The starting design is a nanobody against liver fatty acid-binding protein from Ginglymostoma cirratum. Its CDR1 and CDR2 rest on a target helix, its framework meets a neighbouring loop, and CDR3 reaches from the end of that helix to a nearby strand. All structures and binding outcomes here are computed predictions, and none has been measured.

Target sequence: VEAFLGSWKLQKSHNFDEYMKNLDVSLAQRKVATTVKPKTIISLDGDVITIKTESTFKSTNIQFKLAEEFDETTADNRTTKTTVKLENGKLVQTQRWDGKETTLVRELQDGKLILTCTMGDVVCTREYVREQ

Starting nanobody: EVQLVESGGGLVQPGGSLRLSCAASGFTFKTSDFIGWVRRAPGKGEELVAYIWPSEGVTWYADSVKGRFTISADISKNTAYLQMNSLRVEDTAVYYCARAKDDDDGGGQQEYWGQGTLVTVSS

Backbone model:
Amino acid sequence: VEAFLGSWKLQKSHNFDEYMKNLDVSLAQRKVATTVKPKTIISLDGDVITIKTESTFKSTNIQFKLAEEFDETTADNRTTKTTVKLENGKLVQTQRWDGKETTLVRELQDGKLILTCTMGDVVCTREYVREQ
Amino acid sequence: EVQLVESGGGLVQPGGSLRLSCAASGFTFKTSDFIGWVRRAPGKGEELVAYIWPSEGVTWYADSVKGRFTISADISKNTAYLQMNSLRVEDTAVYYCARAKDDDDGGGQQEYWGQGTLVTVSS
């Protein structure tokens, strides 16, 4: 978990619009979301992990303990049952709502944070670089 | 030189109205561009207020202003507008106009910010 801590700024994204379509995100929200470069701040206090995502569009802040299910309100206003686990050095976040499921996997590659979002057959990747 | 010039700010009482304008120079708005408004209140970060995509007839508003603000664009006049009605004290901010092109893969935009126009809402 320590390797993930810090401030990360979005540098590159692939297939994000299609991922959001699969989540039934409105056209207007998808247009705005594809035009911003959010910052993700990951911190740890004891055994509580905080992932904060900030942008001019929306900001989210989730706090959780590994492997403990919690209620999450997502940036696109879904209310999900969410679990985050550390598996093979990756943070694996699973969101479940209305009989649906999406996963958000965070991993480190070459000093970058790679976020892989999967909904059904749609796979989105978002690449973040560490901020000073 | 590319510039966006904001105007129309001022002092207004709660419940009042203002109309902001954003005039472009050094380039021409295209129907494929999107134009928006961002505000910065004292001691707070930036908040995206509204955007318009003229080519698709799509508008977006932050929840904090939905129903009170209306964004529009007149491509022939190279100008975008923000009509602000039912103003509240929390709308007090410097308002900046921005232009960008859509990036379908996400993760990028071009932003052009002027000096901003101050809106103060107080009794």

Residues are numbered sequentially along each chain, not by an antibody scheme. The binder's Phe34, Trp53, Val58 and Trp60 cover the target helix from Leu27 to Thr35, while framework Leu48 lies against target Thr56 and Phe57. In CDR3, Asp102 forms a salt bridge with target Lys31, and Asp105, Gly107 and Gln109 supply hydrogen bonds. This design is the current lead until a mutant improves on it.

With p.Asp102Ile, predicted binding is weaker. Isoleucine cannot keep the salt bridge to target Lys31 and brings a branched hydrocarbon to a polar spot. Either could matter, but the mutant has no reliable pose to distinguish them.

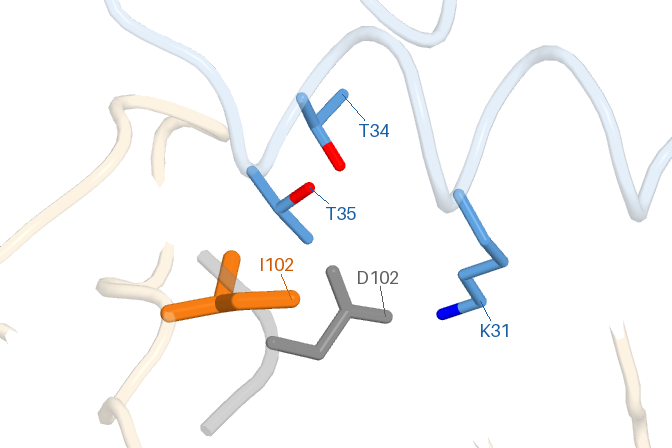
The p.Asp102Ile site, with the old side chain in gray, the new one in orange, and target Lys31, Thr34 and Thr35 in blue. Each close-up shows one of several predicted models, with close polar atoms joined by dashes; some don't hold up in repeat predictions, and the text doesn't count them.

The change p.Gly107Lys decreases predicted affinity. The glycine backbone hydrogen-bonds to target Thr34 and Lys37, whereas the mutant cannot be placed with confidence. A positive side chain may be unwelcome so near Lys37.

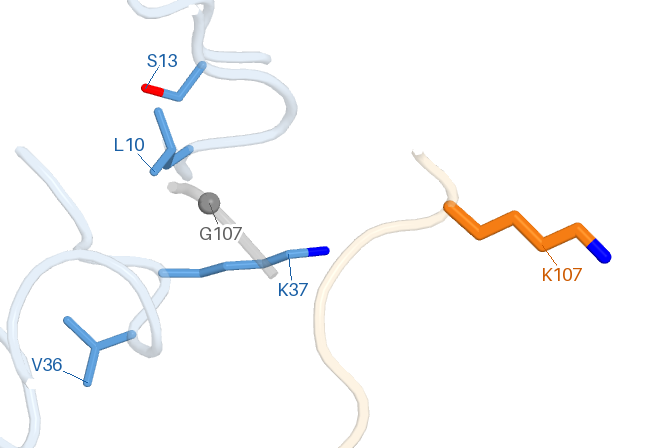
The p.Gly107Lys mutant laid onto the earlier pose, with target Leu10, Ser13, Val36 and Lys37.

In CDR2, p.Trp53Ile weakens the modelled interaction. Tryptophan lays its broad ring against target Lys31 and Val32. Isoleucine probably covers less of that surface, although its placement is uncertain.

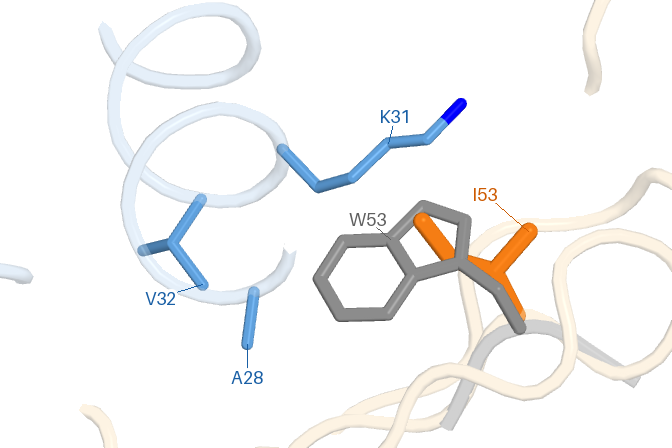
The p.Trp53Ile mutant laid onto the earlier pose, with target Ala28, Lys31 and Val32.

For p.Gly107Leu, predicted binding is about the same, and the change is not kept. Without a dependable pose, it is unclear whether the backbone bonds to target Thr34 and Lys37 survive. The contrast with lysine suggests that bulk alone is not the difficulty here.

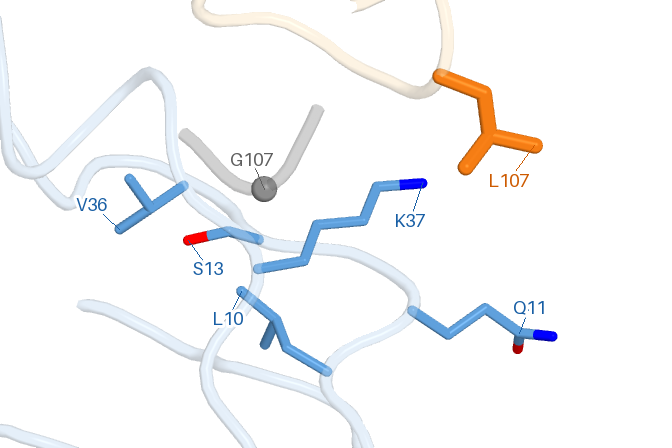
The p.Gly107Leu mutant overlaid on the earlier pose, near target Leu10, Gln11, Ser13, Val36 and Lys37.

Predicted affinity decreases with p.Asp105Leu. This CDR3 aspartate rests against target His14 and hydrogen-bonds through its backbone to Ser13. The mutant's contacts are unresolved, but leucine plausibly suits this polar stretch less well.

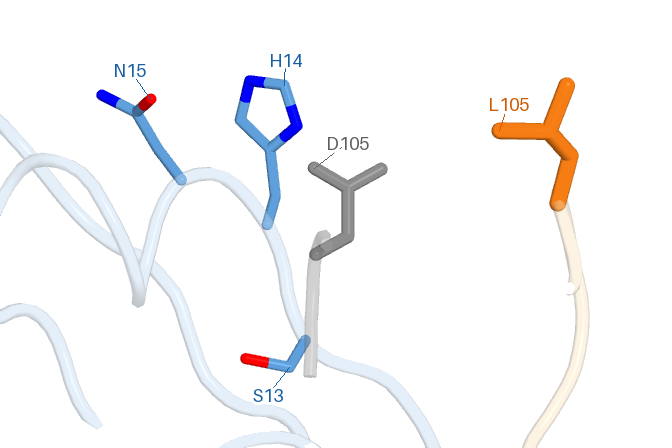
The p.Asp105Leu mutant overlaid on the earlier pose, beside target Ser13, His14 and Asn15.

The p.Trp53Val mutant has weaker predicted binding and no trustworthy pose. Valine, like isoleucine, is hydrophobic but much smaller than tryptophan. Together they suggest that covering target Lys31 and Val32 takes reach or a flat ring as well as hydrophobicity.

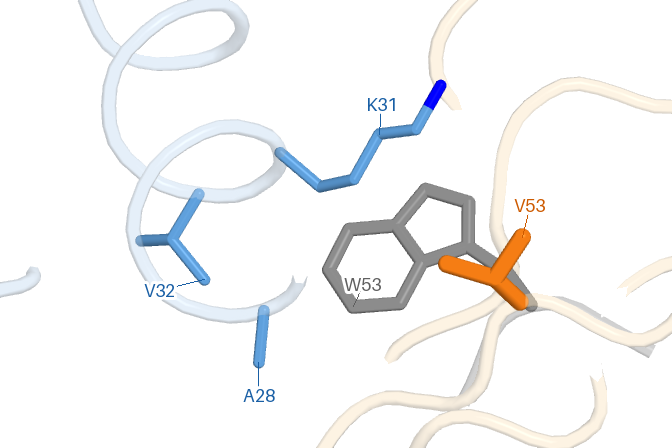
The p.Trp53Val site, with target Ala28, Lys31 and Val32.

With p.Asp102Ser, the modelled interaction gets stronger, and this mutant becomes the current lead. The salt bridge disappears, and serine only grazes target Lys31, Thr34 and Thr35, so the contacts do not explain the gain. Given the isoleucine result, being small and polar may count for more here than being charged.

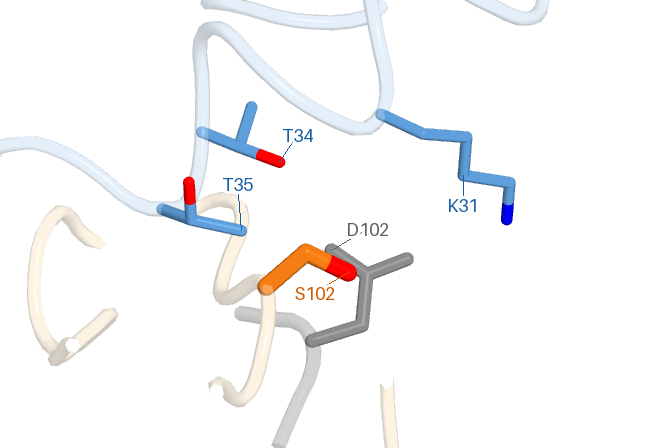
The p.Asp102Ser site, with target Lys31, Thr34 and Thr35.

Adding p.Gly107Asn increases predicted affinity greatly, and the change is carried forward with Ser102. In the Ser102 background, glycine only brushes target Lys37, whereas asparagine sits against target Ser13 and hydrogen-bonds to its backbone. Elsewhere, binder Phe34 gains contact with target Val32, binder Ser102 settles against Lys31, and the backbone of binder Asp103 bonds to Thr34. The neutral amide appears to anchor CDR3 and help seat its neighbours.

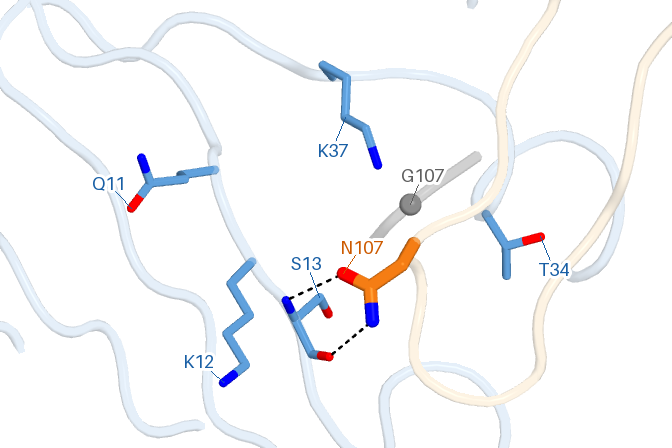
The p.Gly107Asn site, among target Gln11, Lys12, Ser13, Thr34 and Lys37.

Predicted binding is much weaker with p.Asp104Ala. This CDR3 aspartate shares a backbone-to-backbone hydrogen bond with target Asp17, despite their like charges. Alanine should ease that repulsion and could keep the bond, yet the mutant has no reliable pose. The contacts leave the loss unexplained, though the aspartate may help shape the loop.

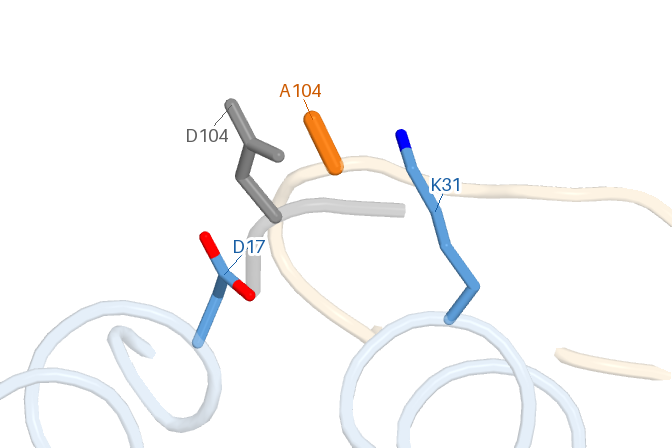
The p.Asp104Ala site, with target Asp17 and Lys31.

At the adjacent position, p.Asp103Leu makes the modelled interaction far weaker. Leucine still bonds through its backbone to target Thr34 and adds contact with Lys37, but the pose shifts. Binder Asp104 trades target Asp17 for Ser13 and Asn15, while binder Phe34 and Ser102 lose target Val32 and Lys31, respectively. The local gain seems to cost the wider fit.

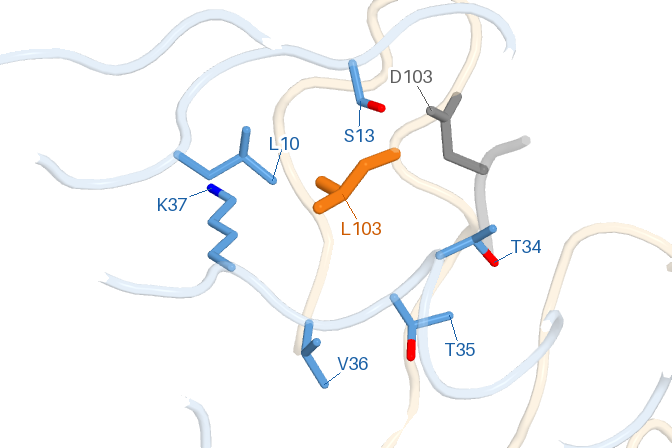
The p.Asp103Leu site with the old binder laid onto the new pose, showing target Leu10, Ser13 and Thr34 through Lys37.

In CDR2, p.Val58Leu strengthens predicted binding and joins the current lead. Valine contacts target Ala28 in this background, while leucine spans Leu27, Ala28 and Lys31. Its extra length probably lets it cover more of the helix's nonpolar surface, including the hydrocarbon stem of the lysine.

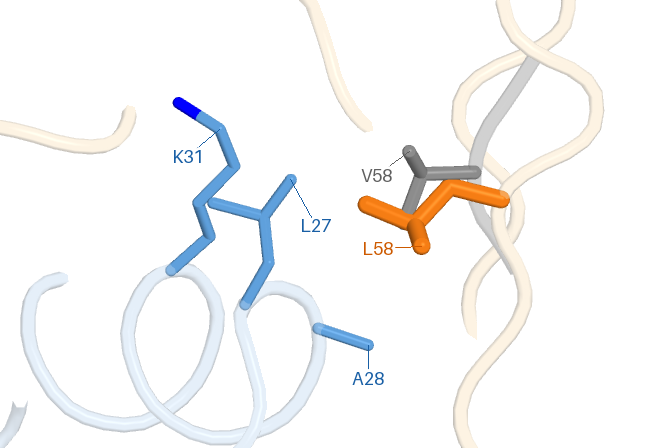
The p.Val58Leu site, with target Leu27, Ala28 and Lys31.

The reversion p.Asn107Gly sharply decreases predicted affinity. The hydrogen bond to the target Ser13 backbone is lost, leaving only glancing contact with Ser13, Thr34 and Lys37. This supports an anchoring role for asparagine, even with Leu58 present.

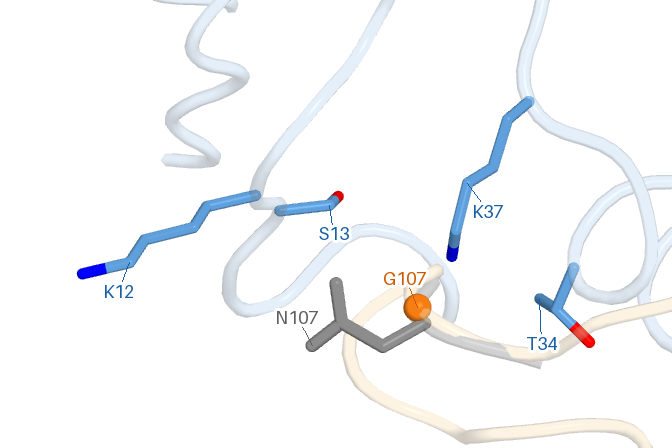
The p.Asn107Gly site, with target Lys12, Ser13, Thr34 and Lys37.

With p.Ser102Leu, predicted binding is far weaker. Serine fits against target Lys31, but the leucine mutant cannot be positioned reliably. As with isoleucine, a bulky hydrophobic group seems a poor match for this spot beside the helix.

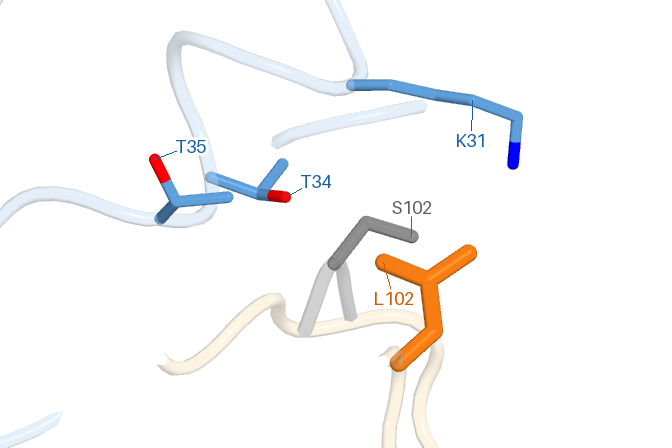
The p.Ser102Leu mutant laid onto the earlier pose, with target Lys31, Thr34 and Thr35.

The modelled interaction gets much weaker with p.Asn107Arg. Arginine gives up the bond to target Ser13 and only skims Gln11 and Lys37. Binder Phe34 gains contact with target Thr35, but binder Asp103 and Asp104 lose their backbone bonds, and framework Asp63 loses a salt bridge to target Lys58. Taken with the lysine mutant, this suggests that long, positive side chains fit poorly here.

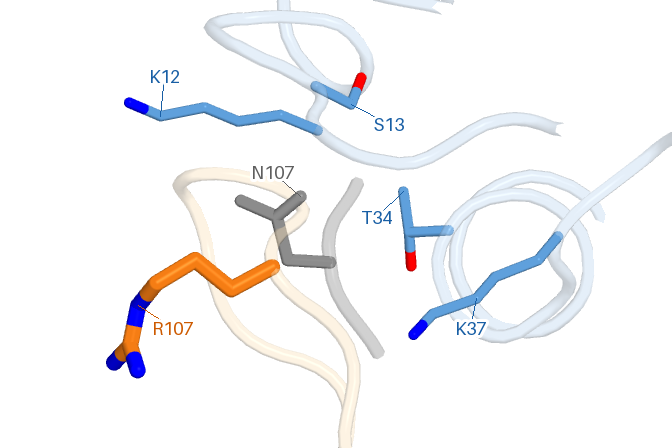
The p.Asn107Arg site, with target Lys12, Ser13, Thr34 and Lys37.

In CDR1, p.Phe34Ala leaves predicted affinity essentially unchanged and is not kept. Phenylalanine lies against target Lys31 and Val32, while alanine makes no consistent contact, and binder Asp63 loses its salt bridge. Neighbours may compensate, since binder Trp53 gains contact with Val32 and binder Glu56 forms a salt bridge with Lys31.

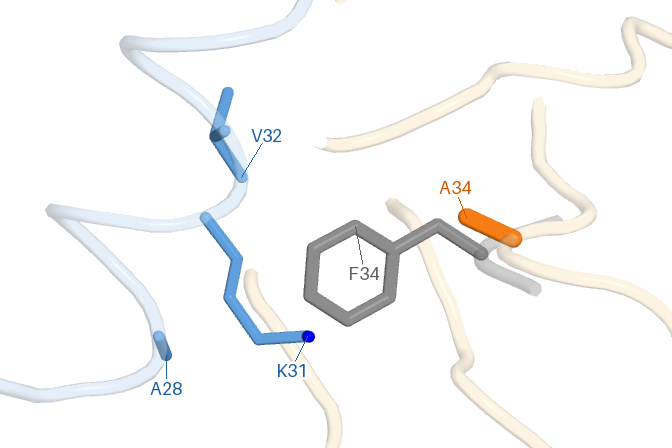
The p.Phe34Ala site, with target Ala28, Lys31 and Val32.

The best design overall is p.Val58Leu + p.Asp102Ser + p.Gly107Asn, with a confidently modelled interface and much stronger predicted binding than the start.

Final nanobody: EVQLVESGGGLVQPGGSLRLSCAASGFTFKTSDFIGWVRRAPGKGEELVAYIWPSEGLTWYADSVKGRFTISADISKNTAYLQMNSLRVEDTAVYYCARAKSDDDGNGQQEYWGQGTLVTVSS

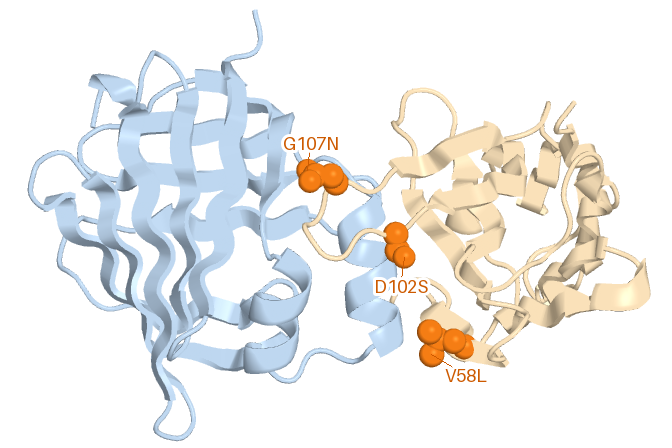
The final complex, with the target in pale blue, the binder in pale orange, and the side chains that differ from the start as orange spheres.

The predictions favor a binder that covers the target helix with sizeable hydrophobic side chains: tryptophan at binder position 53 over isoleucine or valine, and leucine at 58 over valine. The ring of binder Phe34 appears dispensable. Binder Trp60 bridges the helix and target Phe57, while framework Leu48 and Asp63 engage the target's Thr56 to Lys58 loop, though no mutant tests those binder positions.

In CDR3, the predictions favor polar residues and hydrogen bonds involving the backbone. That means a small serine at 102 beside target Lys31, asparagine at 107 to reach the target Ser13 backbone, and aspartates at 103 to 105, which meet target Thr34 and the stretch from Ser13 to Asp17. They disfavor hydrophobic replacements at binder positions 102 to 105, and glycine or a positive side chain at 107. Charge pairing alone is a poor guide to predicted affinity here, since the best design gives up the salt bridge at position 102 and keeps its Asp104 beside target Asp17.